The target is a carrier domain-containing protein.

Target sequence: MNKGPVTDEAICQIIGSVIPKAAARGGITPDMDLRADLGIDSLALMSIVFVLEEQVGIDAFSKVEQFVGAEAVSDIIDIVRQS

Starting binder sequence: PSAGEREADEIMYRYKDKLVDLIDELKAVKLAAAAGKLSEEAVEEKVRQIVRRIMLIMVEIHKQLMAVAAENDEEFFQKIEAKQTKKIEEIVFN

A model of the two together, with the target as the first chain:
Amino acid sequence: MNKGPVTDEAICQIIGSVIPKAAARGGITPDMDLRADLGIDSLALMSIVFVLEEQVGIDAFSKVEQFVGAEAVSDIIDIVRQS
Amino acid sequence: PSAGEREADEIMYRYKDKLVDLIDELKAVKLAAAAGKLSEEAVEEKVRQIVRRIMLIMVEIHKQLMAVAAENDEEFFQKIEAKQTKKIEEIVFN
Repeated sequence: MNKGPVTDEAICQIIGSVIPKAAARGGITPDMDLRADLGIDSLALMSIVFVLEEQVGIDAFSKVEQFVGAEAVSDIIDIVRQS
Repeated sequence: PSAGEREADEIMYRYKDKLVDLIDELKAVKLAAAAGKLSEEAVEEKVRQIVRRIMLIMVEIHKQLMAVAAENDEEFFQKIEAKQTKKIEEIVFN
């Protein structure tokens, strides 16, 4: 679903790809809490970082501390857009 | 322990030695830096490369645990995630 610059929808799809399908069933929105709503912890966050580097082409590994500190889906989006 | 719990423990056992080896590499880099054998630039690059290798192992562990989760329930996944996350945090954030 990437069409040049990364979209919010593409980032949400990447986040959904690292969690069980049951947890992603209702869709993913920017205001959702990573841990409380989606069950995303440091292990899943590292997978998000990896997929972001591979599919989006940003240097996400250099920003790992920012990703670990993220609380909501919108925080992930903000980190990606800072590059 | 359930069959899913045993499978998750096998995954962690599979990668434990690789993680320990990477910790030993970090220790070696710190010793070389303290002995004045590496510039600050070389230390930063070596640490970055070792951390990236650790992260790739974490990704592989996550993929394999997700496969186990597909066979089990949410309570199992949360239990295993808490255990593995604590261990990984000790490695990544020294």

All structures and binding effects here are computed, and however reasonable they look, none has been measured.

## Candidate 1

In the starting binder, Thr85 hydrogen-bonds to the target's Asp41, Phe77 grazes its Pro20, and Asp24 and Ile57 make no lasting contact. D24S/I57A/F77K/T85A is predicted to weaken binding greatly, leaving no reliable bound structure. Losing the threonine hydroxyl may matter, but the four replacements cannot be separated.

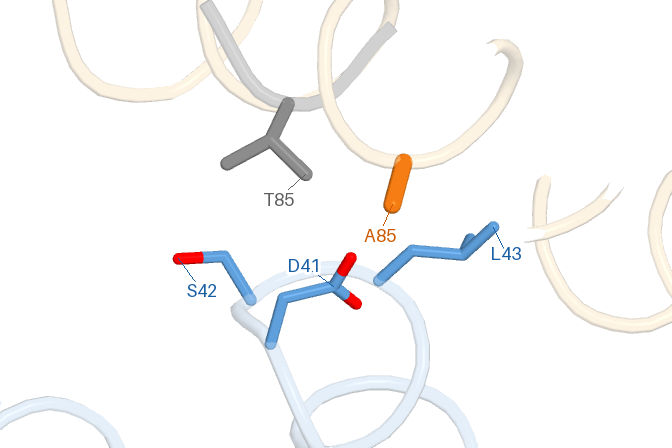
T85A near the target's Asp41, Ser42 and Leu43, with the old side chain gray, the new one orange and target residues blue. Only one of the repeated predictions is pictured each time, with dashes for its possible hydrogen bonds; the text goes by what most predictions agree on, which may be fewer bonds.

## Candidate 2

R52A/F93Y replaces the binder's Arg52, which forms a salt bridge with the target's Glu53 and lies against Phe61, and its Phe93, which touches the target's Val68. Predicted binding weakens, and the binder's placement becomes uncertain. Alanine cannot pair with glutamate, though the added tyrosine hydroxyl could also contribute.

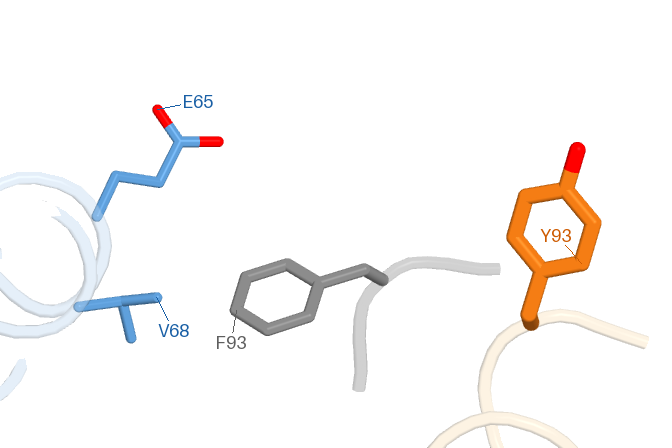
F93Y, overlaid on the earlier design's pose, near the target's Glu65 and Val68.

## Candidate 3

R52N/I88W changes the same arginine along with the binder's Ile88, which rests on the target's Leu43. The pair is predicted to weaken binding sharply, and no trustworthy complex emerges. Asparagine lacks the charge and reach for a salt bridge, and tryptophan may be too bulky beside Leu43.

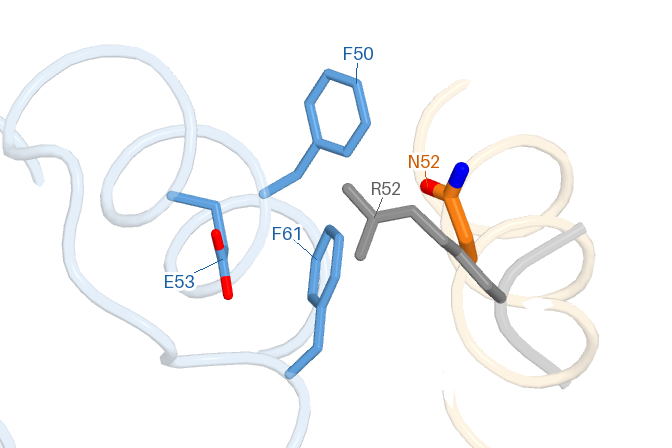
R52N near the target's Phe50, Glu53 and Phe61.

## Candidate 4

The binder's Met66 lies against the target's Ile19 and Pro20, while its Glu81 sits by the like-charged target residue Asp41. With M66V/E81L, binding is predicted to weaken, and the pose is unresolved. Leucine removes a likely repulsion, so the shorter, branched valine is a reasonable but unproven suspect.

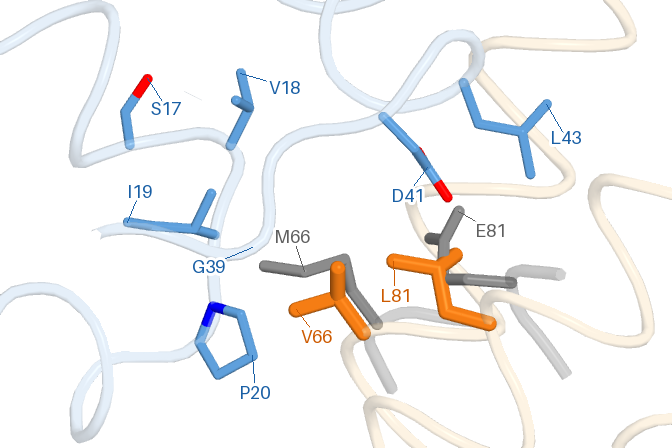
M66V/E81L near the target's Ile19, Pro20, Asp41 and Leu43.

## Candidate 5

R52Q/E81D alters the binder residues facing the target's Glu53 and Asp41. The prediction is weaker binding, with no dependable pose. Glutamine gives up the favorable charge pair while aspartate keeps the unfavorable one, which may explain the result.

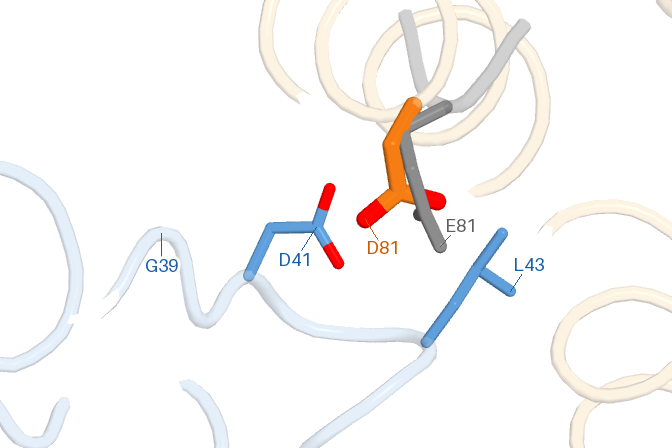
E81D near the target's Gly39, Asp41 and Leu43.

## Candidate 6

V51G removes a side chain in the binder's second helix that has no persistent contact with the target. This is predicted to strengthen binding, and the candidate becomes the working design. Gly51 brushes the target's Phe61, while the binder's Met55 loses touch with Val64 on the target. Glycine usually destabilizes a helix, but here it may make room for Phe61; the contacts alone do not settle this.

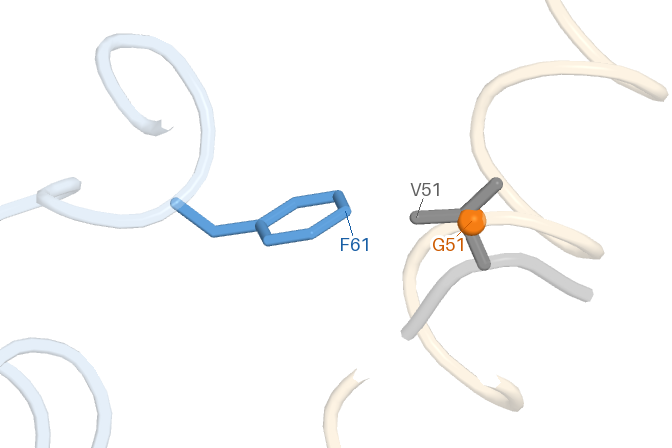
V51G beside the target's Phe61.

## Candidate 7

R48F/F77L replaces the binder's Arg48, at the edge of the target's Phe61, and Phe77, which now rests on its Pro20. Predicted binding is essentially unchanged, so neither is kept. Phe48 settles against Phe61, but Leu77 leaves the interface, and the binder's Met66 and Glu74 lose the target's Val18 and Ala22, respectively. A gain at one end may cancel losses at the other.

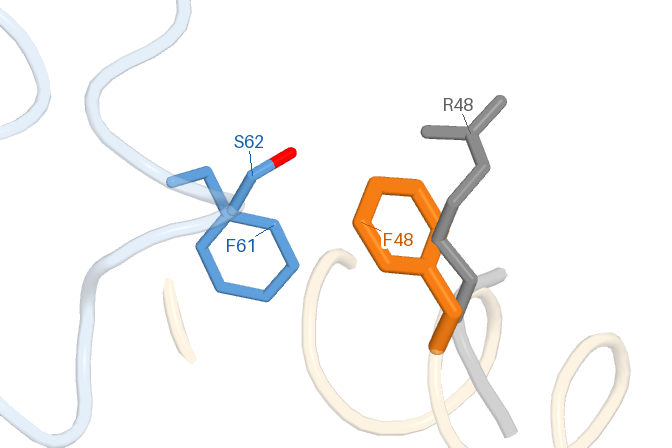
R48F near the target's Phe61 and Ser62.

## Candidate 8

Besides Arg48 near the target's Phe61, R48Y/M55V/M66L/E89Q replaces three binder residues. Met55 touches the target's Met46, Val49 and Phe61, Met66 meets Val18 and Ile19, and Glu89 hydrogen-bonds to Ser42. A large loss of binding is predicted, without a credible complex. Branched residues may fill these hydrophobic sites less well than flexible methionines, but no single replacement can be blamed.

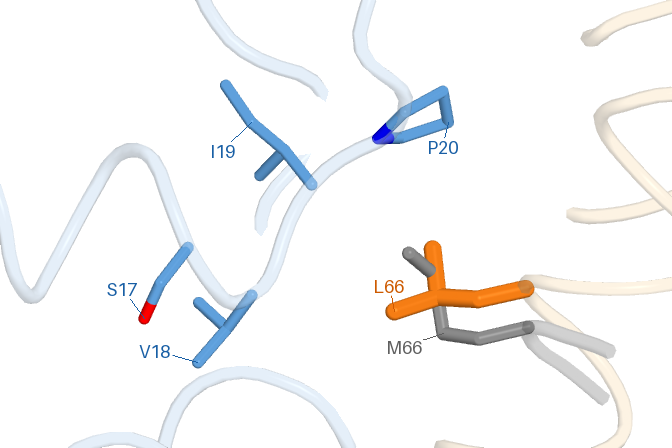
M66L near the target's Val18, Ile19 and Pro20.

## Candidate 9

The binder's Val59 sits against the target's Met46 and Phe50. V59M alone is predicted to weaken binding severely, and the binder no longer docks convincingly. Both side chains are hydrophobic, so shape is the likely problem: methionine may be too long for this central spot.

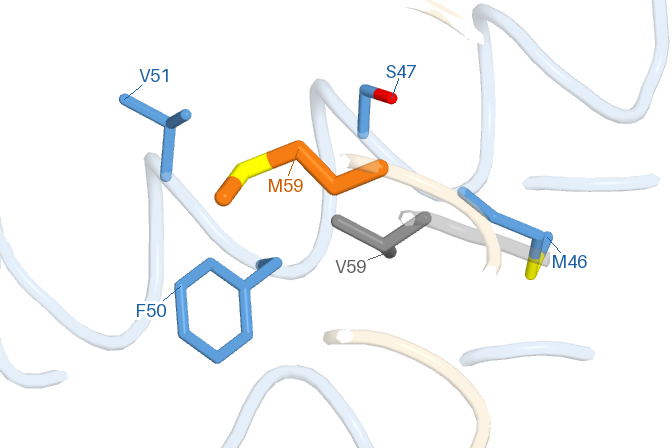
V59M near the target's Met46, Ser47 and Phe50.

## Candidate 10

E74M replaces a binder glutamate that touches the target's Ala22 and Ala23 and hydrogen-bonds to the Ala23 backbone. It leaves predicted binding about the same and is not adopted. Met74 keeps only the Ala23 contact, and the binder's His62 loses its hydrogen bond to the target's Ser47. Neither bond appears essential, unless methionine's hydrophobicity compensates.

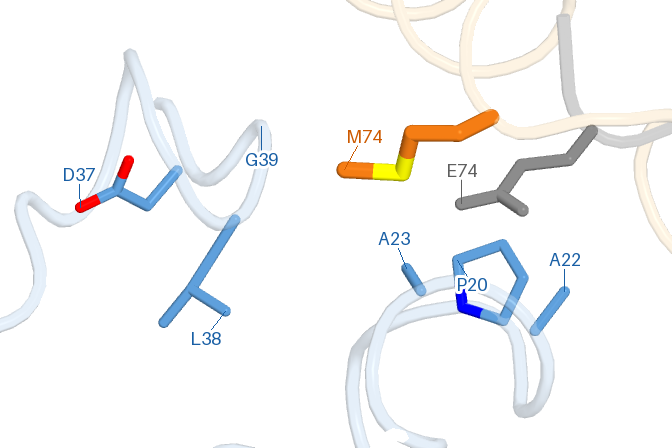
E74M near the target's Pro20, Ala22 and Ala23.

## Candidate 11

R52W/I88M replaces the binder's arginine at the target's Glu53 and Phe61 and its isoleucine at Leu43. Binding is predicted to be much weaker, with no well-defined pose. Every candidate lacking Arg52 fares poorly in the predictions, which suggests the salt bridge matters, although each also carries a second replacement.

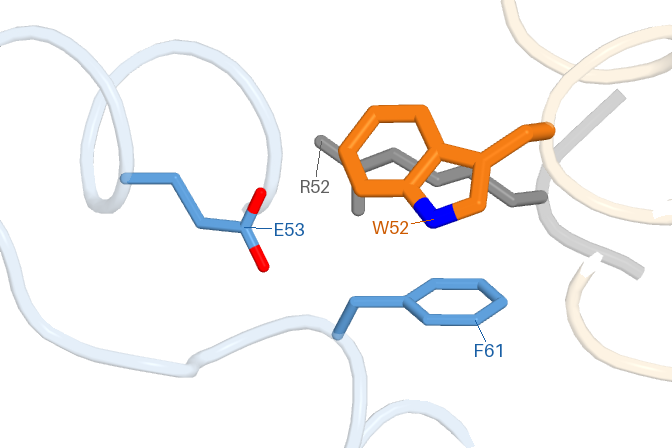
R52W, overlaid on the earlier design's pose, near the target's Glu53 and Phe61.

## Candidate 12

The binder's Met58 nestles against the target's Leu43 and Met46. M58E is predicted to weaken binding drastically, and no reliable placement is found. Burying a carboxylate against these nonpolar side chains probably costs its hydration with nothing in return.

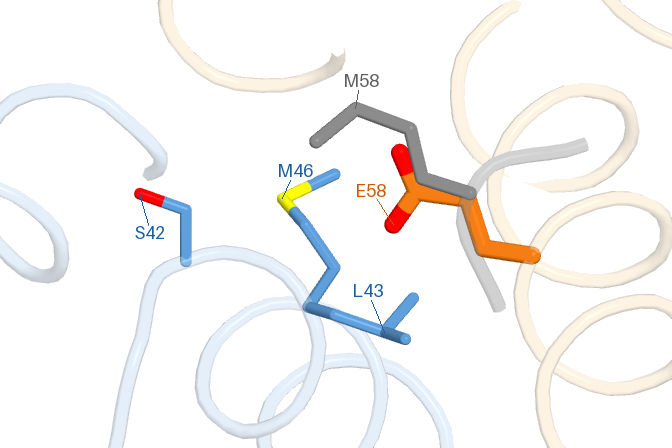
M58E near the target's Ser42, Leu43 and Met46.

## Candidate 13

R48Y/F77Y puts tyrosines where the binder's Arg48 skims the target's Phe61 and its Phe77 meets Pro20. Together they are predicted to strengthen binding, and both enter the working design. Tyr48 lies against Phe61 and hydrogen-bonds to the target's Asp59, while Tyr77 retains Pro20. The binder's Ile61 gains contact with the target's Leu43 as Thr85 loses it, and Glu81 bonds to the backbone of the target's Ala44.

Compared with candidate 7, this pair keeps a ring at position 77 and adds a polar anchor at 48, either of which may help. R48Y also appears in candidate 8, suggesting that the trouble there lies with the other replacements.

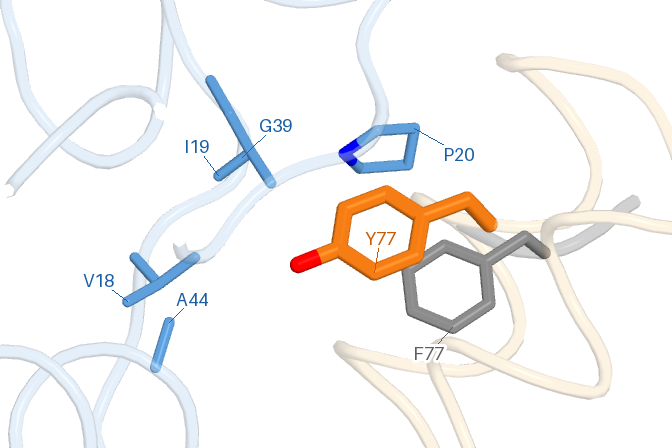
F77Y near the target's Ile19, Pro20 and Gly39.

## Candidate 14

Y48W/M66Y replaces the binder's new tyrosine at the target's Asp59 and Phe61, and the methionine spanning its Val18, Ile19 and Pro20. Predicted binding falls steeply, and the complex is too uncertain to interpret. Tryptophan lacks the hydroxyl that suits Asp59, and a rigid ring at 66 may fit poorly. Valine, leucine and tyrosine at 66 all accompany predicted losses, though never as lone replacements.

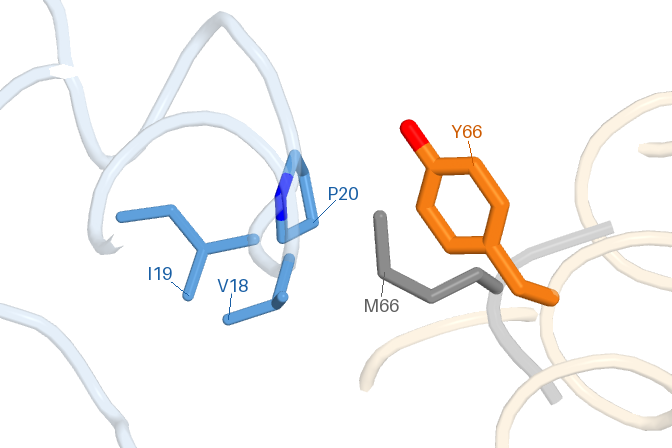
M66Y near the target's Val18, Ile19 and Pro20.

## Candidate 15

The binder's Leu31 makes no sustained target contact. Its Glu81 touches the target's Leu43 and bonds to the Ala44 backbone, but remains close to the negative Asp41. L31A/E81F is predicted to strengthen binding and is carried forward.

Ala31 stays off the interface, and Phe81 only grazes Asp41. The binder's Thr85 regains Leu43, and its Glu89 forms a salt bridge with the target's Arg35 while also nearing Asp41. The binder's Met66 and Glu74 lose the target's Val18 and Ala23, respectively. Charge relief at 81 may help, but L31A is not tested separately, and the uncharged leucine of candidate 4 brings no predicted gain alongside M66V.

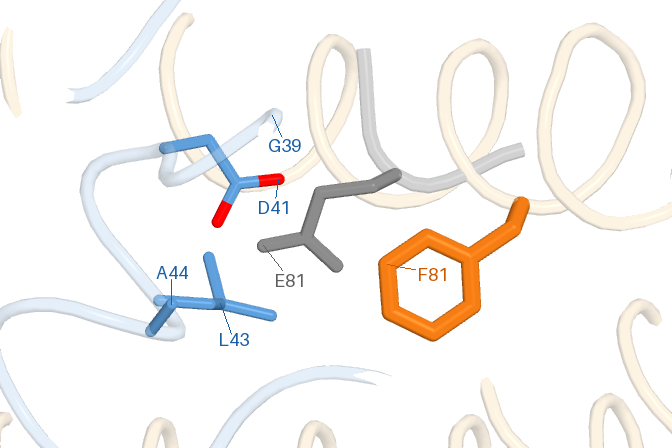
E81F near the target's Asp41, Leu43 and Ala44.

## Candidate 16

A82D adds a charge in the binder's third helix, where Ala82 does not engage the target. It is predicted to weaken binding and is set aside. Asp82 also makes no contact, and the binder's Ile61 loses the target's Leu43. The contacts offer no clear explanation.

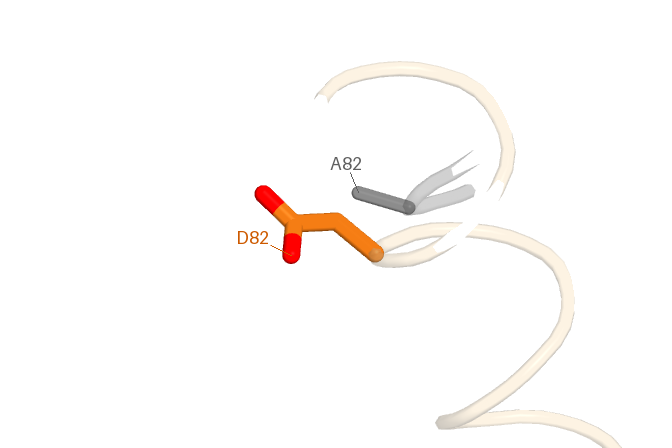
A82D, with no target residue close enough to be drawn.

## Candidate 17

I23A/A70G/F76L/A82D changes four binder residues, none in regular contact with the target. The combination is predicted to strengthen binding, and all four are kept. Only Gly70 reaches the target, lightly touching Pro20, but the neighboring Glu71 now rests against the target's Lys21 and hydrogen-bonds to the backbone of Lys21 and Ala22. The binder's Met58 and Glu89 lose, respectively, a contact and a backbone hydrogen bond with the target's Ser42, and Glu89 moves away from Asp41.

Glycine may let the binder's loop adopt a better shape, though its effect is not isolated. Since A82D alone weakens predicted binding, it is either outweighed here or behaves differently with these partners.

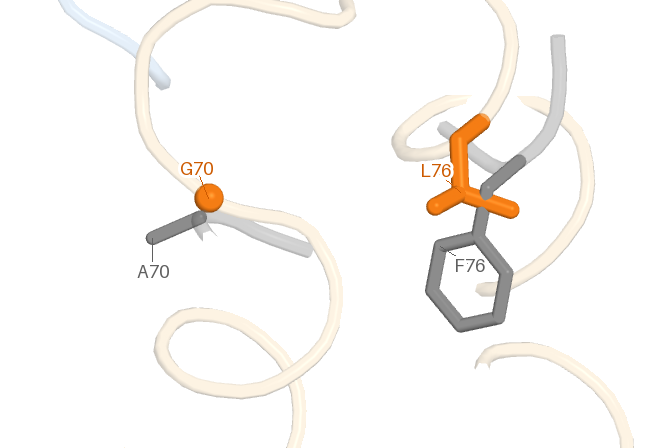
A70G/F76L, with no target residue close enough to be drawn.

## The resulting design

Candidate 17 is the best design overall, with a confidently modelled interface and far stronger predicted binding than the start. It carries I23A/L31A/R48Y/V51G/A70G/F76L/F77Y/E81F/A82D.

Final binder sequence: PSAGEREADEIMYRYKDKLVDLADELKAVKAAAAAGKLSEEAVEEKVYQIGRRIMLIMVEIHKQLMAVAGENDEELYQKIFDKQTKKIEEIVFN

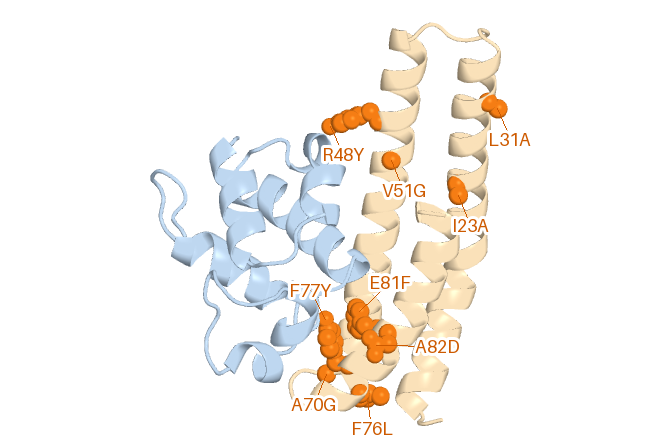
The final complex, with the target pale blue, the binder pale orange and side chains that differ from the start as orange spheres.

## What the target wants

The predictions favor a closely fitted hydrophobic center, with the binder's Met55, Leu56, Met58 and Val59 covering the target's Leu43, Met46, Val49, Phe50 and Phe61. Single replacements speak most clearly here: keep 58 nonpolar and 59 compact. The binder's His62, never varied, hydrogen-bonds to the target's Ser47 and Val18 backbone.

Around the target's Phe61, they favor glycine at binder position 51, tyrosine at 48 to reach Asp59, and arginine at 52 to pair with Glu53. Along the target's Val18 to Ala23, the preferred binder has a flexible Met66, a loop that brings Glu71 to the target backbone, and an aromatic residue at 77; in the final model, Tyr77 touches Pro20 and bonds to the Gly39 backbone. The binder's Phe81 and Ile88 flank the target's Leu43, while Thr85 and Glu89 hydrogen-bond to its Asp41 and Ser42.

Above all, the predictions argue against a charge at binder position 58 or a longer side chain at 59. Less firmly, because those replacements come in groups, they disfavor giving up Arg52, Met66 or Ile88, or keeping an acid at 81 beside the target's Asp41.